A binder for this site on an FCD domain-containing protein had to cover nonpolar side chains spread over several helices while accommodating the polar and charged groups among them. Burying hydrocarbon is favorable only where shapes match, and burying a charge without a partner is costly.

Target sequence: CEFQLLQNIKRQATHDMTQNILEQLKLAGFDELEFNEARLMIELSVIPFVIQRLTPAIQAQMRSLAQSIRTHASEPTKADAYLMEFHLLMLRSCGNRVMEVFAGVVRTYFQSTQHLIKDLPKEYYEKRAELCDSLLAALNKKSVEESCKILKAMIEGKPSSL

Starting minibinder, 69 residues: MRRRRRRLRRLFREFFEHMREEFREELGGDREFFDELVAEFFRRAKTPRSYFREFFRFLARLVIRVARR

The predicted pose of the binder on its target:
Amino acid sequence: CEFQLLQNIKRQATHDMTQNILEQLKLAGFDELEFNEARLMIELSVIPFVIQRLTPAIQAQMRSLAQSIRTHASEPTKADAYLMEFHLLMLRSCGNRVMEVFAGVVRTYFQSTQHLIKDLPKEYYEKRAELCDSLLAALNKKSVEESCKILKAMIEGKPSSL
Amino acid sequence: MRRRRRRLRRLFREFFEHMREEFREELGGDREFFDELVAEFFRRAKTPRSYFREFFRFLARLVIRVARR
């Protein structure tokens, strides 16, 4: 309990500082292309470590999240939140707490794009759920190449502002 | 704009100091590498937009280095 409380306090402080940085950077005219390049650079590079460190418990959670996207495909806000959580859980599986900083950035980005997803059809989220299933299968087969292809497609296919 | 740039430098300096302490265990023997990345960040980040680009370059290099351990 005391150890868990201290961990929660540290995570909250890191989260708050990251949010402050992102707020200041948004005022500077954030470039979505530069952000997508950063996502590709970081996220593809950690795939080998995710493959090595993915546990059955995390795999089950990822499968459950992918199913939740499918179940809520007609509710874009809910489906997108599950898609975000699937993505964040995978990244955290690289076994590196420093990833929590980048995970916070990705979360903020998903939240900032909610106005773009509200009118997306259920077929969009059904396709996202299929990509999640394929990514998890590729990770389970320990295929770095296929996992990177699928993750790249997921990042590049997300709606963005102009 | 001078006030905003000073605020950004202060904010990132505080953030990097926080990261250095918060992730002490994860950094382990990579603290010199961390300090080099921070120095490079401040050398390259001149405008608010470049702060964004250099921040993600910093994160990418750090995460990859620490994950390989």

All structures and binding effects described here were inferred by computation, not measured. Each mutant was made from, and compared with, the current lead, initially the starting design.

## Mutant 1

In p.Met19Val/p.Glu22Asp, binder Met19 had grazed target Val98 and Val101, while Glu22 had touched target Lys10 and formed a salt bridge with Arg97. The mutant ranked worse. Val19 contacted target Val101, and Asp22 hydrogen-bonded to target Thr14 but lost the bridge, perhaps because of its shorter reach.

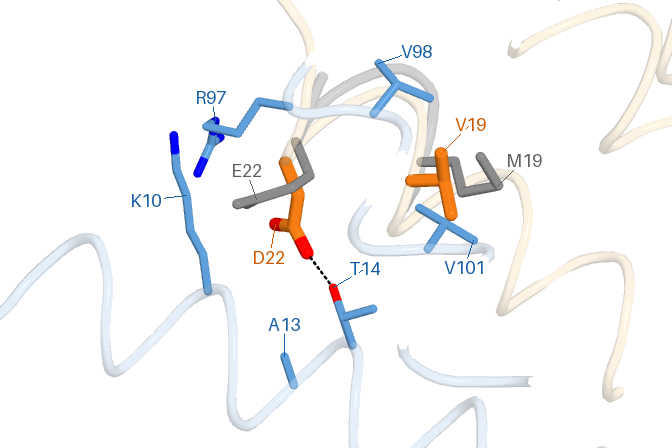
Edits p.Met19Val/p.Glu22Asp, with old side chains gray, new ones orange, and target residues including Thr14, Arg97 and Val101 blue. Dashes in these pictures mark polar contacts in a single prediction; the text counts only contacts that most of the models share.

## Mutant 2

The edits p.Glu26Tyr/p.Phe55Tyr replaced a glutamate paired with target Arg97 and a ring resting on target Ile21. Predicted binding was essentially unchanged. Tyr55 kept the Ile21 contact, and Tyr26 lay against Arg97 and hydrogen-bonded to its backbone, possibly offsetting the lost salt bridge. Neither edit was retained.

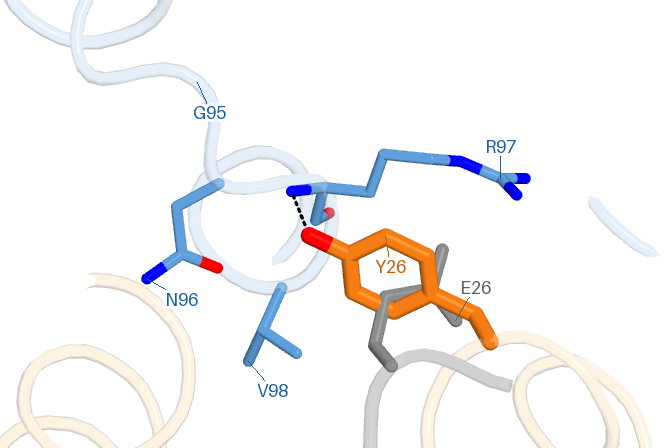
Edit p.Glu26Tyr near target Asn96, Arg97 and Val98.

## Mutant 3

Before p.Phe15Leu/p.Phe56Leu, binder Phe15 touched target Met17, Ile21 and Val101, and Phe56 touched target Phe35, Ala38, Phe102 and Val105. This mutant ranked better and became the current lead. Each leucine kept all those partners except the valine. Binder Phe52 now reached target Val105, and binder Arg53 formed a salt bridge with target Glu34, suggesting that smaller side chains let the helices settle differently.

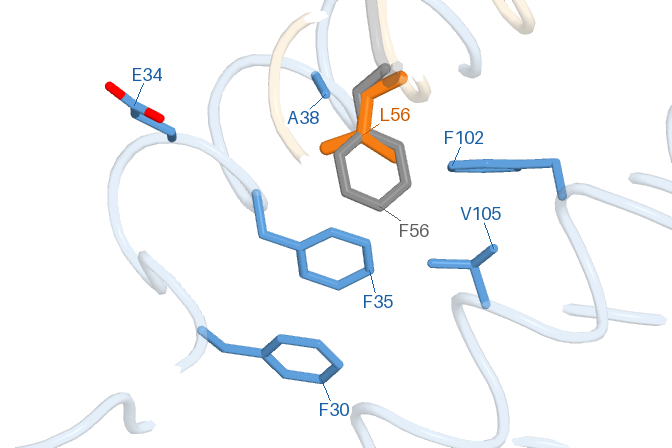
Edit p.Phe56Leu near target Phe35, Ala38 and Phe102.

## Mutant 4

The edits p.Leu8Phe/p.Leu15Ile/p.Phe23Ile altered first-helix residues that touched, respectively, target Leu25; Met17 and Ile21; and Arg97, Val98 and Val101. Predicted binding was sharply reduced. No reliable complex emerged, so contacts could not explain the loss, although all three positions had remained hydrophobic.

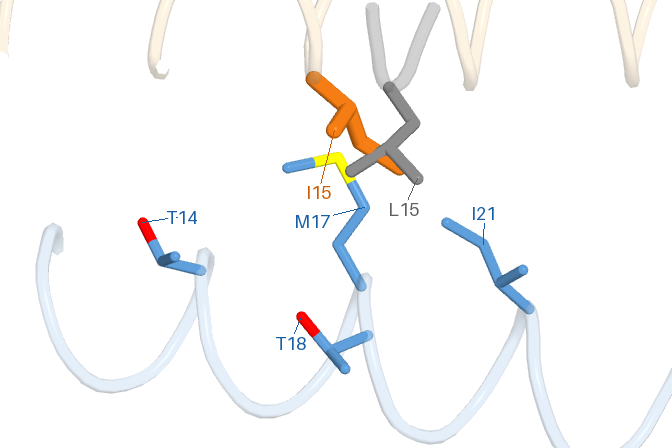
Edit p.Leu15Ile near target Met17 and Ile21.

## Mutant 5

In p.Phe23Tyr/p.Val66Asn, binder Phe23 had lain against target Arg97, Val98 and Val101, and Val66 against target Asn96 and Val98. A weaker binder was expected. Tyr23 retained its partners, whereas Asn66 only brushed its own. Added polarity at either position may have been costly beside the target's valines.

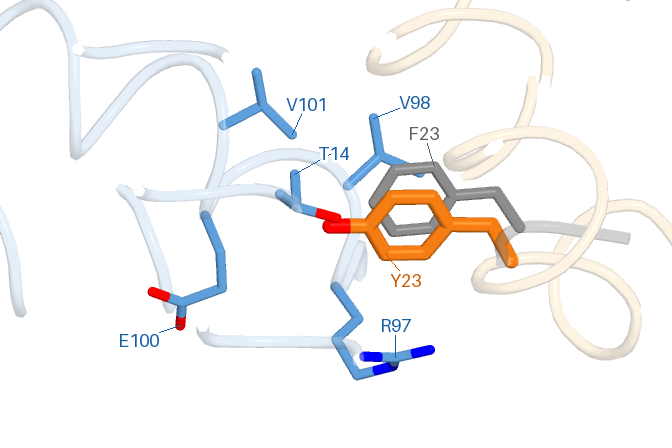
Edit p.Phe23Tyr near target Arg97, Val98 and Val101.

## Mutant 6

The pair p.Pro48Ile/p.Phe52Lys replaced a proline touching target Ala28 and a ring among target Leu25, Phe30, Phe35 and Val105. The mutant ranked far worse and could not be placed reliably. Lysine probably suited this nonpolar pocket poorly, though losing the proline may also have mattered.

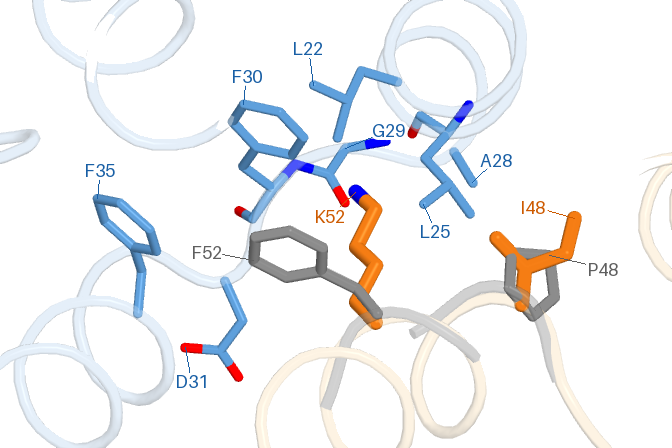
Edits p.Pro48Ile/p.Phe52Lys, overlaid on the earlier pose, near target Ala28, Phe30 and Phe35.

## Mutant 7

Before p.His18Gln/p.Val66Leu/p.Ala67Val, binder His18 hydrogen-bonded to target Lys10 and Thr14 and touched Met17. Binder Val66 contacted target Asn96 and Val98, and Ala67 met target Phe49 and Arg53. Predicted binding improved, and all three edits were carried forward. Gln18 kept only Met17, Leu66 kept its partners, and Val67 added target Val46 and Cys94. Fuller coverage of this nonpolar patch plausibly outweighed the lost hydrogen bonds, although no edit was tested alone.

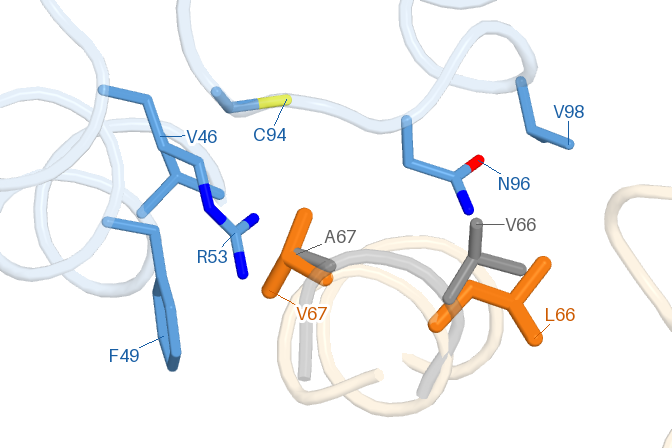
Edits p.Val66Leu/p.Ala67Val near target Val46, Phe49, Cys94 and Val98.

## Mutant 8

In p.Leu8Phe/p.Phe23Gln/p.Val67Phe, the old residues had touched, respectively, target Leu25; Thr14, Arg97, Val98 and Val101; and the Phe49 patch. The mutant was expected to be a much weaker binder. Both new rings gained neighbors, but Phe67 lost the backbone hydrogen bond to target Arg53, and Gln23 scarcely reached the target. Lost packing at binder position 23 was a plausible contributor.

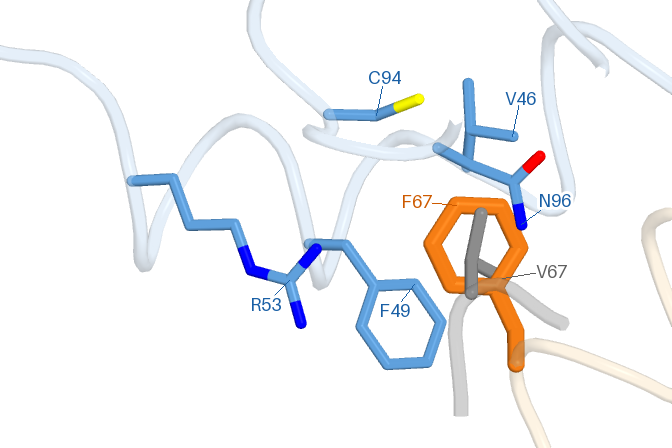
Edit p.Val67Phe near target Val46, Phe49 and Arg53.

## Mutant 9

The edits p.Gln18Arg/p.Arg49Met replaced a glutamine touching target Met17 and an arginine paired with target Asp31. The result ranked worse. Arg18 added target Thr14, and binder Met49 touched target Gly29 and Asp31 without a salt bridge. That missing bridge, or the Thr14 contacts lost by other binder residues, could explain the decline.

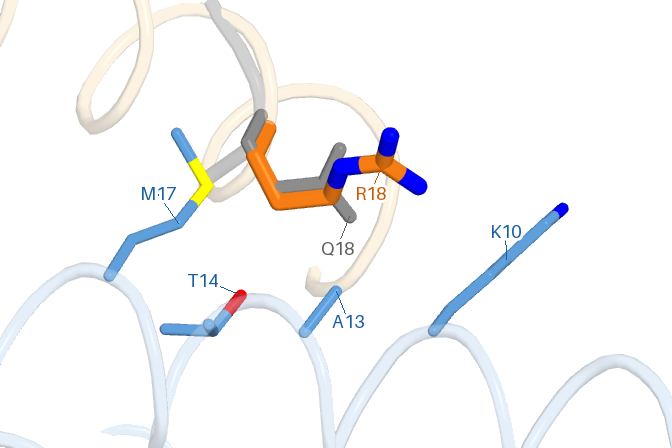
Edit p.Gln18Arg near target Thr14 and Met17.

## Mutant 10

Before p.Leu11Gln/p.Val67Ala/p.Arg69Glu, binder Leu11 touched target Ile21 and Gln24, Val67 covered the target's Phe49 patch, and Arg69 grazed target Arg53. Predicted binding was reduced. Gln11 kept only Ile21, Ala67 gave up target Val46 and Cys94, and Glu69 found no stable partner. Diminished nonpolar burial was a likely cause.

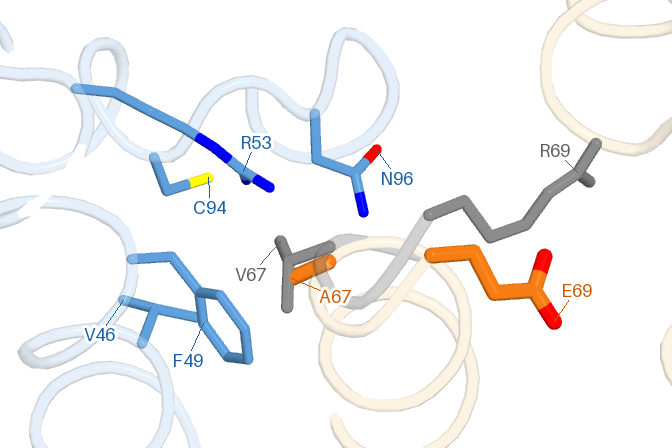
Edits p.Val67Ala/p.Arg69Glu near target Val46, Phe49 and Arg53.

## Mutant 11

In p.Met19Glu/p.Glu22Leu, both old residues had engaged target Thr14, the methionine by packing and the glutamate by hydrogen bonding. This mutant ranked far worse. Neither replacement made more than glancing contact. Exchanging the charged and nonpolar positions probably mismatched the surface around Thr14, since a leucine side chain cannot hydrogen-bond.

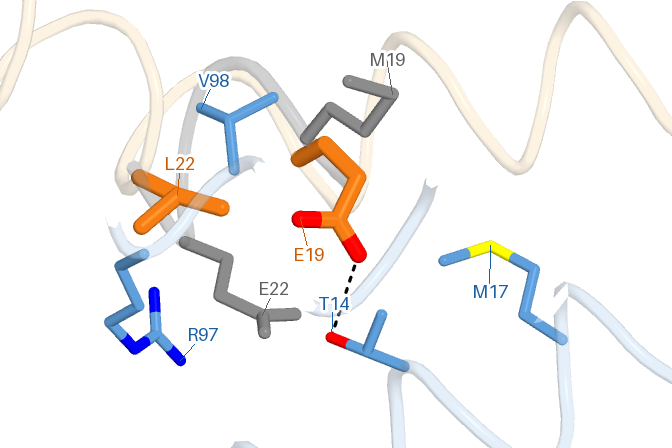
Edits p.Met19Glu/p.Glu22Leu near target Thr14 and Arg97, with the old binder overlaid on the new pose.

## Mutant 12

The edits p.Gln18Glu/p.Glu26Arg/p.Arg68Met changed, respectively, a contact with target Met17, a salt bridge to target Arg97 and a contact with target Phe49. Predicted binding fell steeply. Glu18 and Met68 still met the target, but Arg26 merely skimmed target Asn96, possibly repelled by the like charge of Arg97.

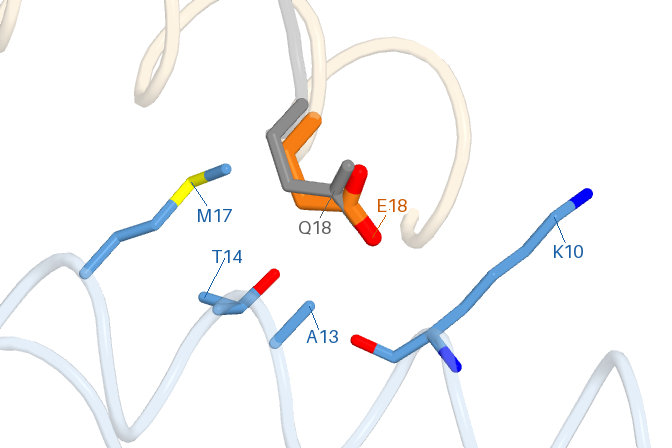
Edit p.Gln18Glu near target Ala13, Thr14 and Met17.

## Mutant 13

With p.Phe23Thr/p.Phe55Ser, small polar residues replaced one ring spanning target Thr14, Arg97, Val98 and Val101 and another touching target Thr18. A much weaker binder was predicted. No dependable arrangement was found, perhaps because the rings had supported the interface or the binder's own fold.

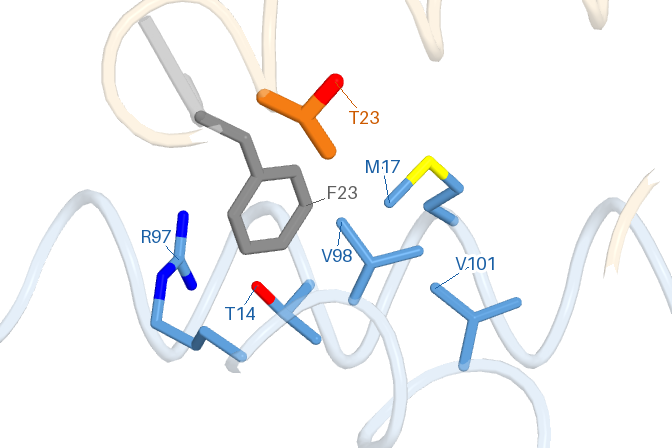
Edit p.Phe23Thr near target Thr14, Arg97 and Val101.

## Mutant 14

In p.Leu11Tyr/p.Phe23Leu/p.Leu59Phe, the old residues had contacted, respectively, target Ile21; Thr14, Arg97, Val98 and Val101; and Val101 and Phe102. The mutant ranked far worse, and its placement was uncertain. Removing one ring and adding others may have spoiled the fit, but no contacts were available to show how.

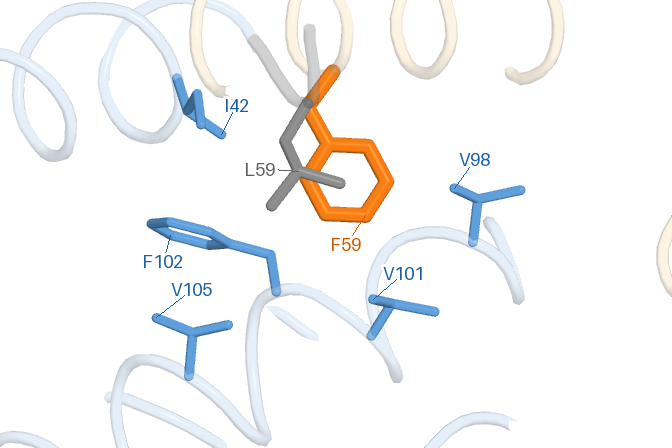
Edit p.Leu59Phe near target Val101 and Phe102.

## Mutant 15

Before p.Val63Ile/p.Arg68Ser, binder Val63 rested on target Val98 and Met99, and Arg68 on target Phe49. The mutant was expected to be a stronger binder and became the current lead. Ile63 kept both partners and reached target Ile42, while Ser68 hardly met Phe49. The extra carbon may have filled a nonpolar gap, though removing a positive charge could also have helped.

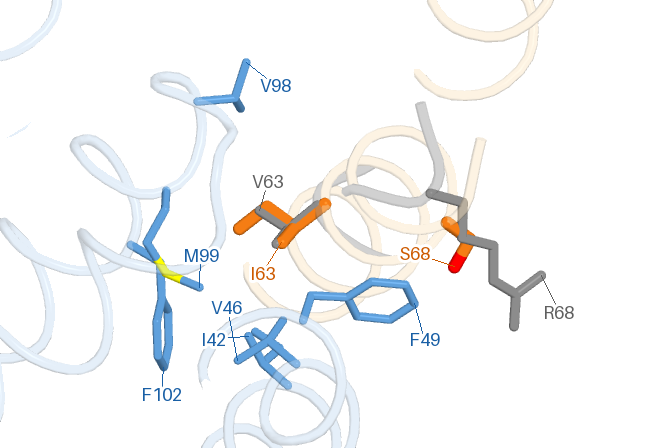
Edits p.Val63Ile/p.Arg68Ser near target Ile42, Phe49 and Met99.

## Mutant 16

The edits p.Leu11Ile/p.Gln18Met/p.Ser68Lys replaced residues touching, respectively, target Ile21; Ala13, Thr14 and Met17; and, faintly, Phe49. The combination ranked worse. Ile11 kept Ile21 and Lys68 lay against Phe49, but binder positions 18, 22 and 23 all lost contacts with Thr14. A regained salt bridge between binder Glu22 and target Arg97 apparently did not compensate.

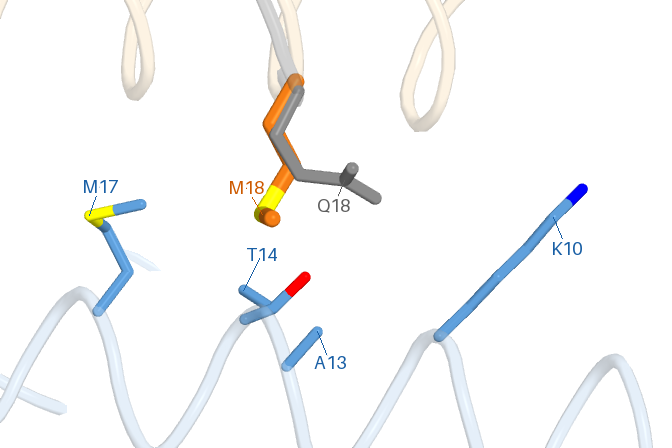
Edit p.Gln18Met near target Ala13, Thr14 and Met17.

## Mutant 17

In p.Phe12Met/p.Glu14Tyr/p.Ala60Val, binder Phe12 had touched target Ile21, Glu14 had grazed target Met17, and Ala60 had faced target Met41 and Ile42. Predicted binding was reduced. Met12 shifted to target Leu25, Tyr14 engaged Met17, and Val60 added target Ala38, while binder Leu8 and Gln18 lost contacts. These mixed changes offered no clear explanation.

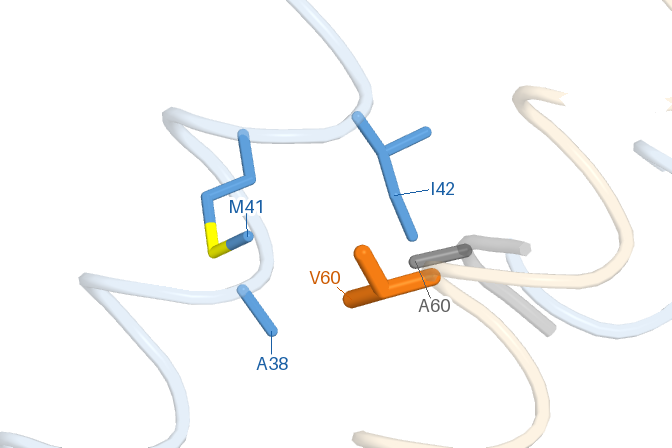
Edit p.Ala60Val near target Ala38, Met41 and Ile42.

## Mutant 18

Before p.Gln18Val/p.Phe55Trp, binder Gln18 touched target Ala13, Thr14 and Met17, and Phe55 only brushed target Thr18, Val101 and Val105. The mutant ranked far worse. Val18 lost Ala13, while Trp55 spread across target Thr18, Ile21, Leu22, Leu25 and Val105. Binder Phe52 lost target Leu22 and Ile63 lost target Val98, suggesting that the bulky indole displaced existing packing.

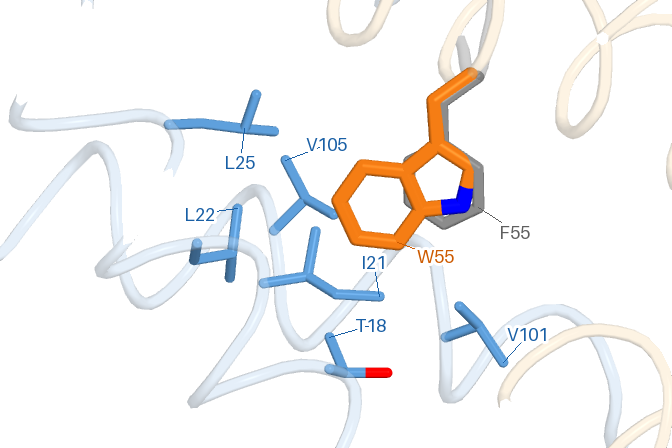
Edit p.Phe55Trp near target Ile21, Leu22 and Val105.

## Final design and site preferences

Mutant 15 was the best design and ranked far better than the start. It carried p.Phe15Leu/p.His18Gln/p.Phe56Leu/p.Val63Ile/p.Val66Leu/p.Ala67Val/p.Arg68Ser.

Final sequence: MRRRRRRLRRLFRELFEQMREEFREELGGDREFFDELVAEFFRRAKTPRSYFREFLRFLARLIIRLVSR

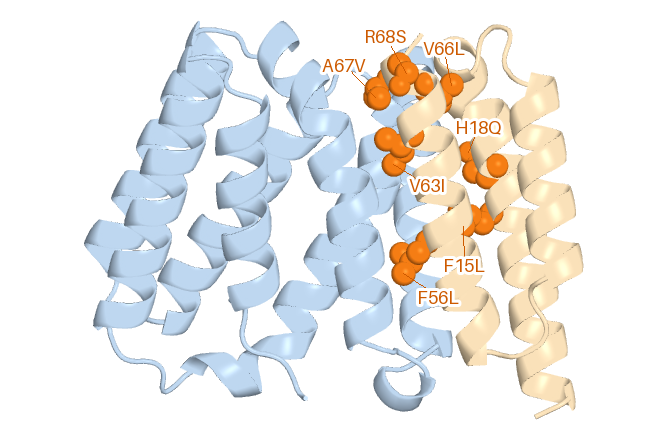
The final complex, with the target pale blue, the binder pale orange and side chains differing from the start as orange spheres.

The predictions favored a closely fitted nonpolar face on the binder's third helix: aromatic Phe52 in the target's Phe30 and Phe35 pocket, leucines at 56, 59 and 66, small Ala60, Ile63 against target Ile42, and Val67 against target Phe49. On the first helix, they favored leucines at 8, 11 and 15, phenylalanine at 23, neutral polar Gln18, and glutamates at 22 and 26 to engage target Thr14 and Arg97.

Because edits always came in groups, individual preferences remained inferences. The predictions argued against replacing binder Phe23, since every mutant that did so ranked worse. They also disfavored combinations placing charge at binder position 19 or 52, arginine at 26 or tryptophan at 55. Modest adjustments in hydrophobic size appeared in every improvement, whereas added contacts alone did not ensure stronger predicted binding.